Substitutions in a minibinder against a CinA domain protein

The target is a CinA C-terminal domain-containing protein from Gammaproteobacteria.

Target sequence: MPDLQLADEASRLVAYLRSADLSLITAESCTAGQISAELSAVAGSGKVMEGGFVVYSPAAKLALLGLDPNWLERFNLTSVEVAEAMARAALQRSPASAALAVTGLLGSEAKDGIPPGTVCFAWAFRLPAGLALFSRRERFHGDPARMRREATRWALRRLPEFHQRALRGERALRRPTERKPP

Starting binder sequence: SERIREIAKEALEEFEERYAELAEKHKDDDMSQEDIAQVALMIVALDVADKEGLDFDEAYELMEALYEEINK

Modelled complex:
């Protein structure tokens, strides 16, 4: 059982966002709004939540986030490149200062060589020096509901870490191992 | 060991400094002392992770344990 004296990941993130004067927008595919739902349950979340996009289908990613169709033809939907594009687009389409994007494969079967449980994340921050962008690819296990919960918690947990790295001057660079042209 | 105690001492000193900075910054809003402490722990955990070659999750768990020990 978790220690009830410890704040959960959503409460920790809301406290962090308030402390750093950040506002958050989400771009969720496989988590289907669960990130927004977890955050909204926290007292005070209304001060830091800007909004969110739930862009489950490729068509929704194009229509609602305005992603480049050539980008979705070039990169797998479950890729750090697509997650990065989602985070950048959500940030650009809002007054938010931070964005969190999640795209992944939570079904039972592999697709296009991507194993089930693969989730790609991106965190973007609007700073005076410009955009800071981070991305990660992780694999989760269990049934789809468990994988979605764990991906949600993991995404929330990493945001303060990446924001602090951004404040220290770190910026996202291309990750050659994440590039996989069709 | 002596190294672990020195790390804990330095981490707690940094925690106090970060907490004081955050408390002053947020003196006029409704952030709780517990929320401020939690944020300070996250920031110190990143510093500990970088200094000691730990991943962030390991450092954060260490900081939570130290905080609980001090405030039991």
């Amino acid at each position: 059982m978790p220690d009830l004296q410890l704040a959960d990941e959503a409460s920790r993130l809301v406290a962090y966002l308030r402390s750093a004067d950040l506002s958050l927008i989400t771009a969720e595919s496989c988590t289907a709004g669960q990130i927004s739902a977890e955050l909204s349950a926290v007292a005070g979340s209304g001060k830091v939540m800007e909004g969110g996009f739930v862009v489950y289908s490729p068509a929704a990613k194009l229509a609602l986030l305005g992603l480049d169709p050539n980008w979705l033809e070039r990169f797998n939907l479950t890729s750090v490149e697509v997650a990065e594009a989602m985070a950048r687009a959500a940030l650009q389409r809002s007054p938010a200062s931070a964005a969190l994007a999640v795209t992944g494969l939570l079904g039972s079967e592999a697709k296009d060589g991507i194993p089930p449980g693969t989730v790609c994340f991106a965190w973007a921050f609007r700073l005076p020096a410009g955009l800071a962008l981070f991305s990660r690819r992780e694999r989760f296990h269990g049934d789809p509901a468990r994988m979605r919960r764990e991906a949600t918690r993991w995404a929330l947990r990493r945001l303060p870490e990446f924001h602090q790295r951004a404040l220290r001057g770190e910026r996202a660079l291309r990750r050659p191992t994440e590039r996989k042209p069709p | 060991s002596e190294r672990i105690r020195e790390i804990a001492k330095e981490a707690l000193e940094e925690f106090e400094e970060r907490y004081a900075e955050l408390a002053e910054k947020h003196k006029d809003d409704d952030m709780s002392q517990e929320d401020i402490a939690q944020v300070a722990l996250m920031i110190v955990a990143l510093d500990v992770a970088d200094k000691e070659g730990l991943d962030f999750d390991e450092a954060y768990e260490l900081m939570e344990a130290l905080y609980e020990e001090i405030n039991k």

All structures and binding outcomes here are computed predictions, with no laboratory measurement behind them.

What does Q38L do to the starting binder, our first parent sequence? Q38, in the binder's second helix, rests against target R12.

Prediction: The modelled interaction gets much weaker, and the mutant cannot be placed reliably on the target. No contacts are available to explain this, but leucine may be a poor partner for arginine's charged tip.

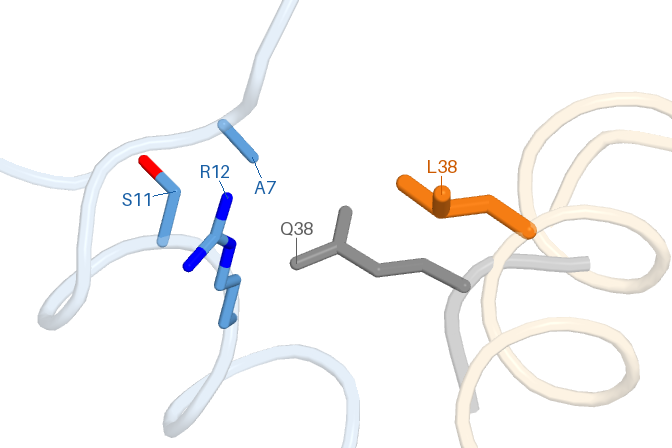
Q38L overlaid on the parent's pose, with the old side chain gray, the new one orange and target A7, S11 and R12 blue. In every panel, a dashed line is a polar contact in that particular model; the discussion ignores those that don't recur across predictions.

H26, in the binder's first helix, lies against target S19. How does H26Y fare?

Prediction: The modelled interaction weakens. Tyrosine still touches target S19 and hydrogen-bonds to its backbone, but binder K25 loses its bonds to target S19 and D21, and binder Q38 leaves target R12. The larger ring may displace its neighbor.

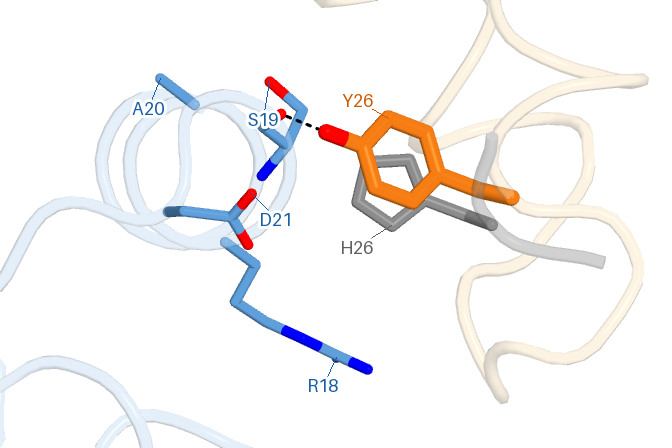
H26Y beside target R18, S19, A20 and D21.

Binder V39, in the second helix, nestles against target A15, Y16 and S19. What follows from V39F?

Prediction: A much weaker modelled interaction results. Phenylalanine keeps only target Y16. Binder M42 trades target R12 for Q164, and binder K25 loses the same bonds as before. The ring is probably too bulky for this spot.

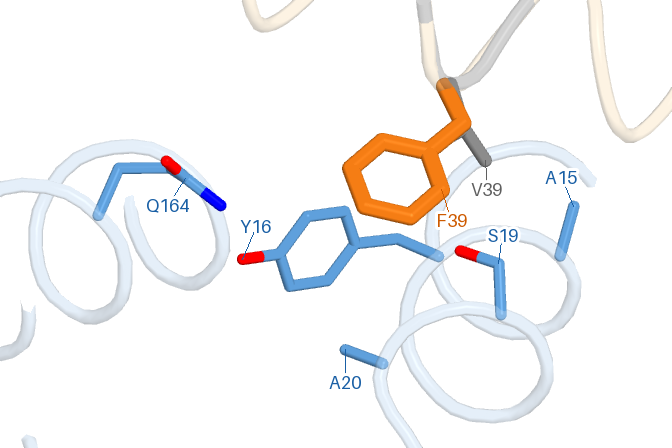
V39F with target A15, Y16, S19 and Q164.

What happens when I43Q and L46N make the second helix more polar? Binder I43 touches target Q164, while binder L46 touches target Q164, R165 and R168.

Prediction: Together they weaken the modelled interaction. The glutamine only grazes target Q164; the asparagine touches it and hydrogen-bonds to target R168 and the E161 backbone. Binder D50 loses its salt bridge to target R165. The new bonds may not repay the lost packing, though neither substitution is tested alone.

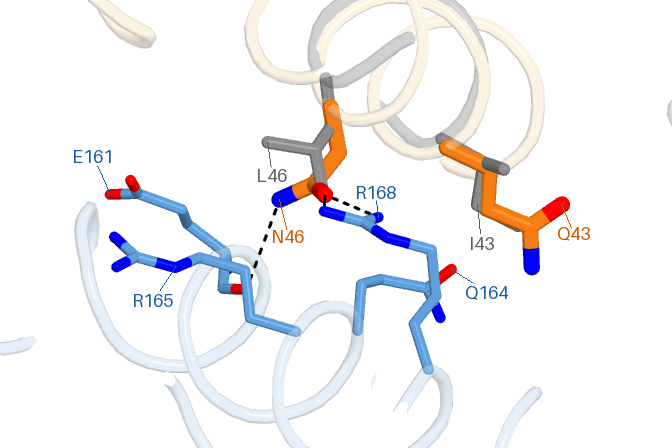
I43Q and L46N with target E161, Q164, R165 and R168.

Binder M42, midway along the second helix, contacts target R12, Y16 and P160. What is the effect of M42Q?

Prediction: The modelled interaction gets stronger, and M42Q enters the parent sequence. Glutamine retains only target P160, but hydrogen bonds appear from binder H26 to target S19 and from binder Q38 to target R12. An amide may suit the arginine's surroundings better and let other side chains settle.

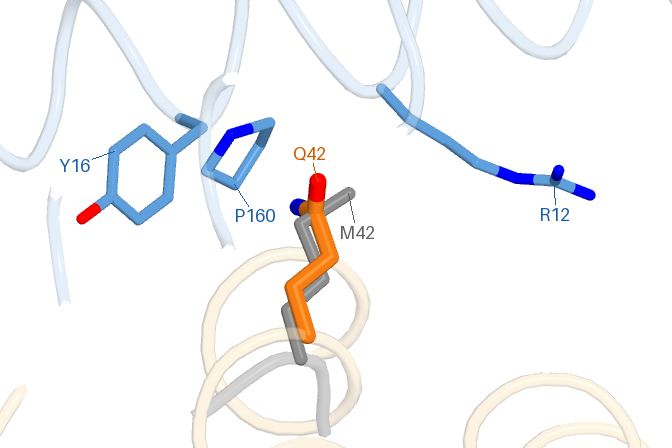
M42Q with target R12, Y16 and P160.

In the loop between the binder's first two helices, M31 covers target A15, R18 and S19. What does M31S do?

Prediction: It leaves the modelled interaction far weaker, with no dependable bound arrangement. Serine is probably too short and polar to replace methionine's packing.

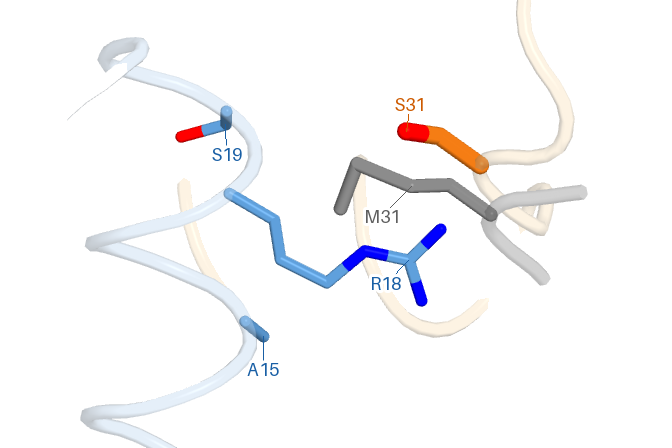
M31S near target A15, R18 and S19.

Binder H26 now both touches and hydrogen-bonds to target S19. How does H26T compare?

Prediction: This mutant's modelled interaction is weaker. Threonine keeps the contact without the hydrogen bond, perhaps for lack of reach. Binder Q38 also stops packing against target R12, and binder D50 loses a salt bridge to target R168.

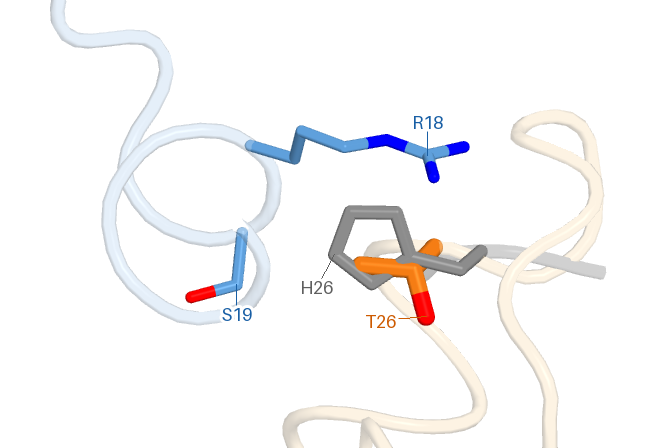
H26T beside target R18 and S19.

What comes of D35E, which lengthens an acidic side chain in the second helix? Binder D35 sits against target A15.

Prediction: The modelled interaction strengthens, so D35E joins M42Q in the parent sequence. Glutamate keeps target A15 and adds a salt bridge to target R18, likely because its extra carbon brings the charge within reach. Elsewhere, binder I43 meets target Y16 and binder Y60 hydrogen-bonds to target E9.

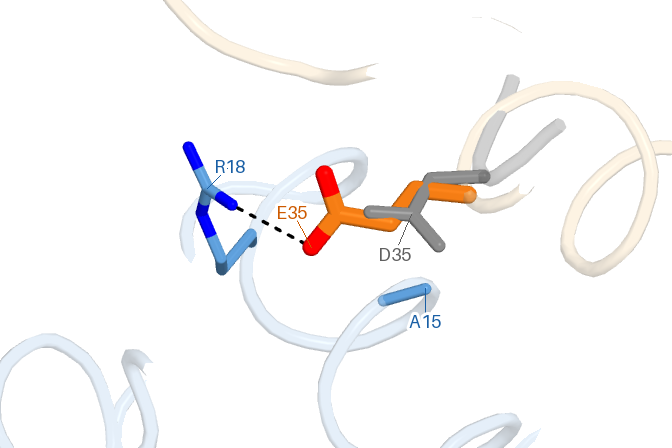
D35E with target A15 and R18.

Binder M31 lies across target A15, R18 and S19, while binder Q33, in the second helix, only brushes target P2 and L4. What if M31D and Q33P are combined?

Prediction: The modelled interaction becomes much weaker, and the binder's placement is uncertain. Losing methionine could suffice, as M31S suggests, but proline may also disturb the helix.

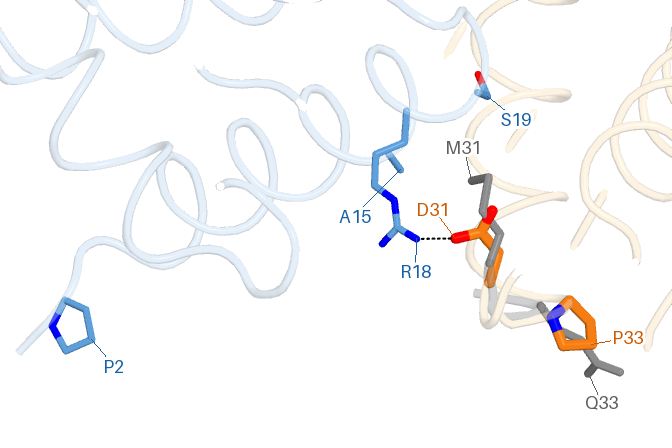
M31D and Q33P with target P2, A15, R18 and S19.

How does the pair L41I and F56Y fare? Binder L41, in the second helix, hardly reaches target L6; binder F56, in the third, leans on target R157, R158 and E161.

Prediction: The modelled interaction gets stronger, and both substitutions pass into the parent sequence. Isoleucine makes no lasting target contact, and tyrosine touches target R158 and E161. Binder Q42 gains target Y16 and binder E61 forms a salt bridge with target R157, although binder Y60 loses its bond to target E9. A small repositioning may be responsible, but neither substitution can be credited alone.

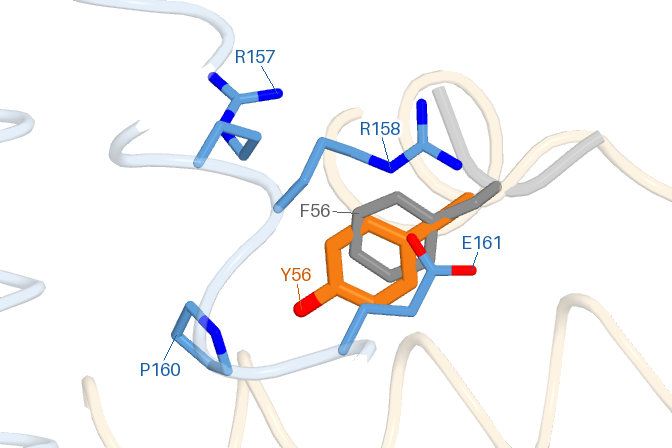
F56Y with target R157, R158, P160 and E161.

Binder E35 touches target A15 and pairs with target R18, and binder Q38 touches and hydrogen-bonds to target R12. What do E35T and Q38D do together?

Prediction: They make the modelled interaction weaker. Both positions keep their packing, but the salt bridge and hydrogen bond vanish, and binder M31 leaves target A15. Reach seems to matter, since even the negative aspartate forms no bridge to target R12.

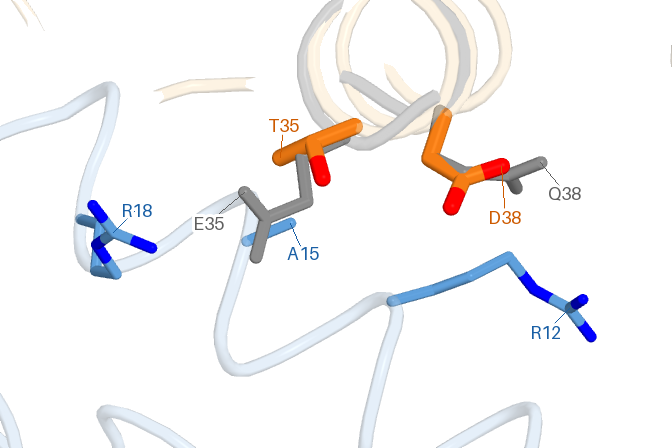
E35T and Q38D with target R12, A15 and R18.

In the third helix, binder Y56 contacts target R158 and E161, and binder E64 forms a salt bridge with target R12. What follows from Y56F with E64D?

Prediction: The modelled interaction weakens. Yet aspartate keeps the bridge, phenylalanine adds target R157, and binder Y60 regains its bond to target E9. These contacts do not explain the decline, which could come from either substitution.

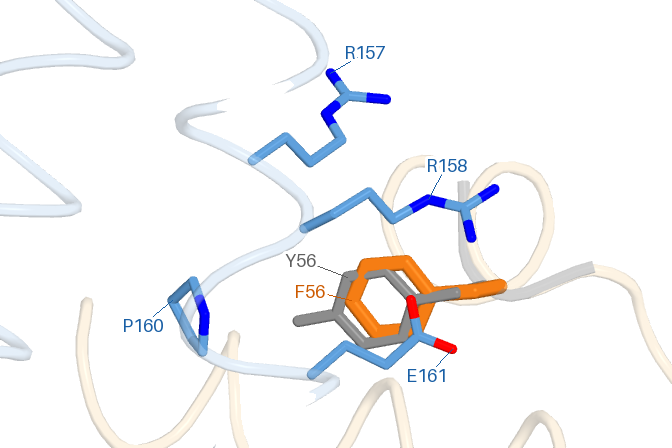
Y56F with target R157, R158, P160 and E161.

What about L46F with Y60L? Binder L46 rests on target Q164, R165 and R168; binder Y60, in the third helix, hydrogen-bonds to target R12 and touches target R157.

Prediction: The modelled interaction stays about the same, and the parent sequence is retained. Phenylalanine adds target E161, while leucine keeps only target R157. Binder D55 and D57 gain salt bridges to target R158 as binder D50 and E61 lose theirs to target R165 and R157, so gains and losses may cancel.

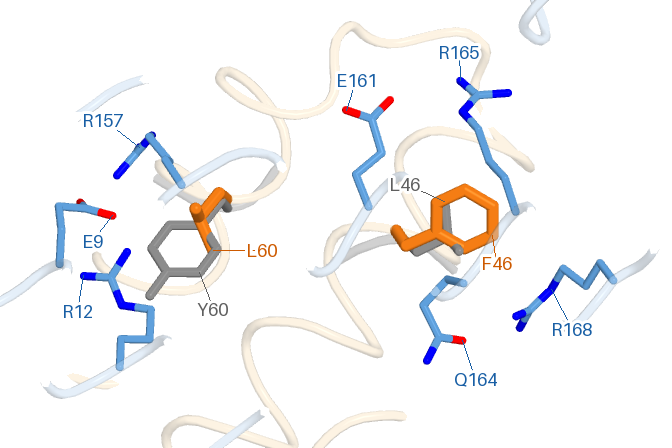
L46F and Y60L with target R12, R157, E161, Q164, R165 and R168.

Binder V39 still sits against target A15, Y16 and S19. How does the smaller side chain of V39A do?

Prediction: A weaker modelled interaction follows. Alanine scarcely reaches those residues, and binder M31 loses target A15. Taken with V39F, this suggests a space that alanine underfills and phenylalanine overfills.

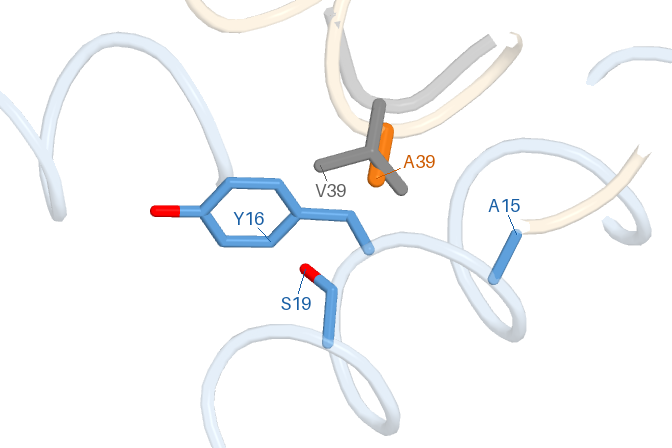
V39A with target A15, Y16 and S19.

What happens when Q42M and Y56F restore two starting residues? Binder Q42 now touches target R12, Y16 and P160 and hydrogen-bonds to the R12 backbone; binder Y56 touches target R158 and E161.

Prediction: The modelled interaction gets much weaker. Methionine keeps the packing but loses the hydrogen bond. Phenylalanine trades target R158 for R157, and binder E61 loses its bridge to target R157. The earlier gain from M42Q alone suggests that the missing amide matters, though Y56F may contribute.

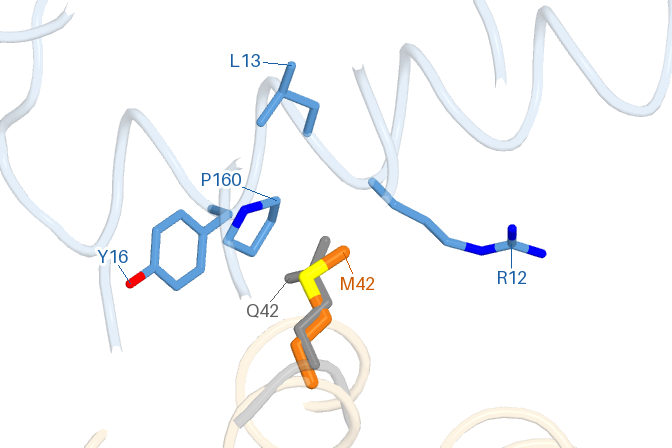
Q42M with target R12, L13, Y16 and P160.

Binder Y60 hydrogen-bonds to target R12 and lies against target R157. What does Y60L do by itself?

Prediction: The modelled interaction is essentially unchanged, and the substitution is not kept. Leucine holds target R157 without bonding to target R12. New bridges from binder D55 and D57 to target R158 may offset that loss and the loss of binder E61's bridge. By comparison, L46F in the earlier pair also appears roughly neutral.

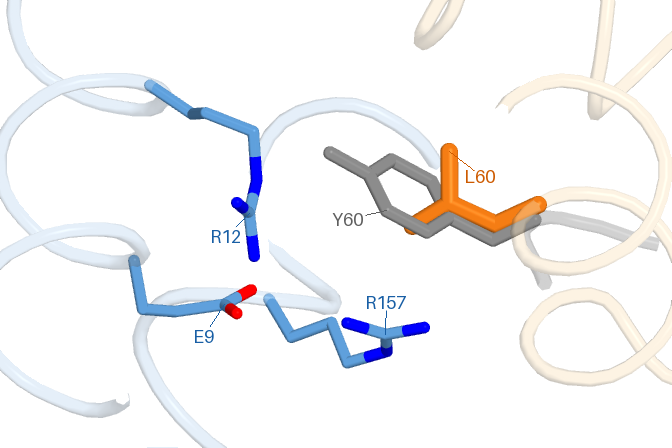
Y60L with target E9, R12 and R157.

How does H26Y fare in the current parent sequence, where binder H26 both touches and hydrogen-bonds to target S19?

Prediction: Once again the modelled interaction gets weaker. Tyrosine touches target S19 and bonds to its backbone, while binder K25 loses its own bond there. The repeated exchange suggests that the two side chains compete.

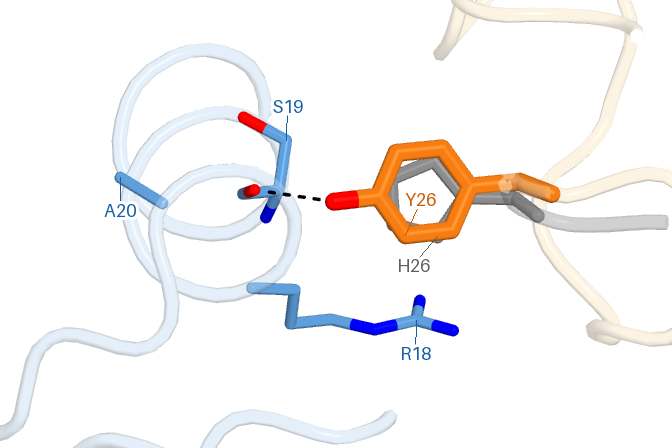
H26Y beside target R18, S19 and A20.

Binder L12, in the first helix, has no consistent contact with the target. What is the effect of L12K?

Prediction: The modelled interaction holds about level, and the parent sequence stands. Lysine makes no consistent contact either, which probably explains the tolerance, although binder M31 loses its contact with target R18.

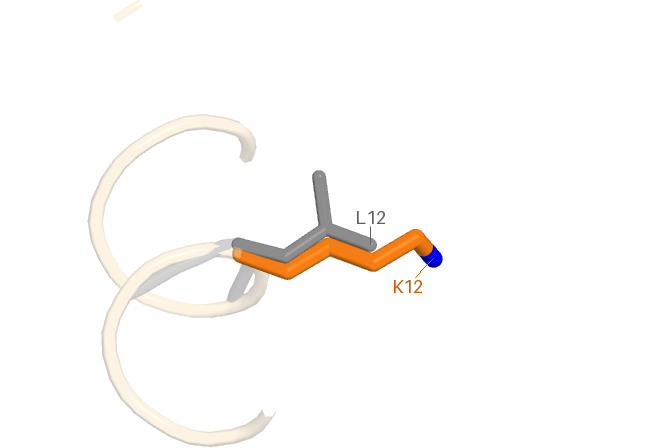
L12K, with no target residue close enough to draw.

The best design overall carries D35E, L41I, M42Q and F56Y. Its modelled interaction is much stronger than the starting binder's, and its interface is predicted with confidence.

Final binder sequence: SERIREIAKEALEEFEERYAELAEKHKDDDMSQEEIAQVAIQIVALDVADKEGLDYDEAYELMEALYEEINK

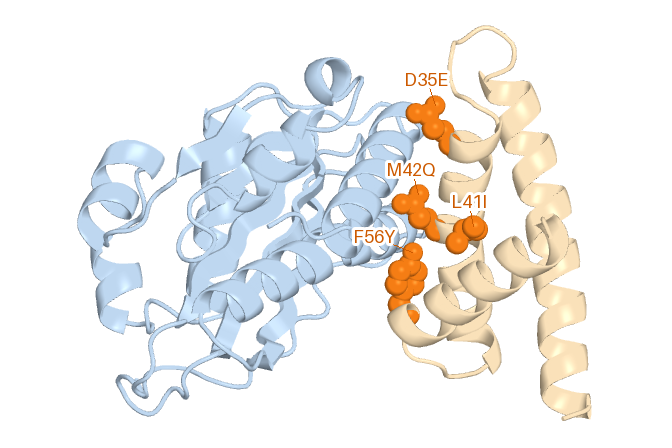
The final complex, with the target pale blue, the binder pale orange and side chains that differ from the start as orange spheres.

The predictions favor a binder that packs closely against this target's helices and meets their arginines with acidic or amide side chains. Around target A15 and S19, they favor nonpolar groups of fitting size, methionine at binder position 31 and valine at 39, with histidine at 26 alongside. Glutamines at binder positions 38 and 42 hydrogen-bond to target R12, and glutamate at 35 reaches target R18.

Along the target helix running from R157 to R168, the predictions favor keeping binder positions 43 and 46 nonpolar, and tyrosine at 56 in company with isoleucine at 41. Binder D30, D47, D50, D57, E61 and E64 supply further salt bridges across the interface, though their individual worth is untested. Binder position 12 tolerates lysine, and 60 tolerates leucine. The changes to avoid, by these predictions, are short polar residues at 31, leucine at 38, much larger or smaller residues at 39, tyrosine or threonine at 26, a return to methionine at 42, and shortening 35 and 38 together.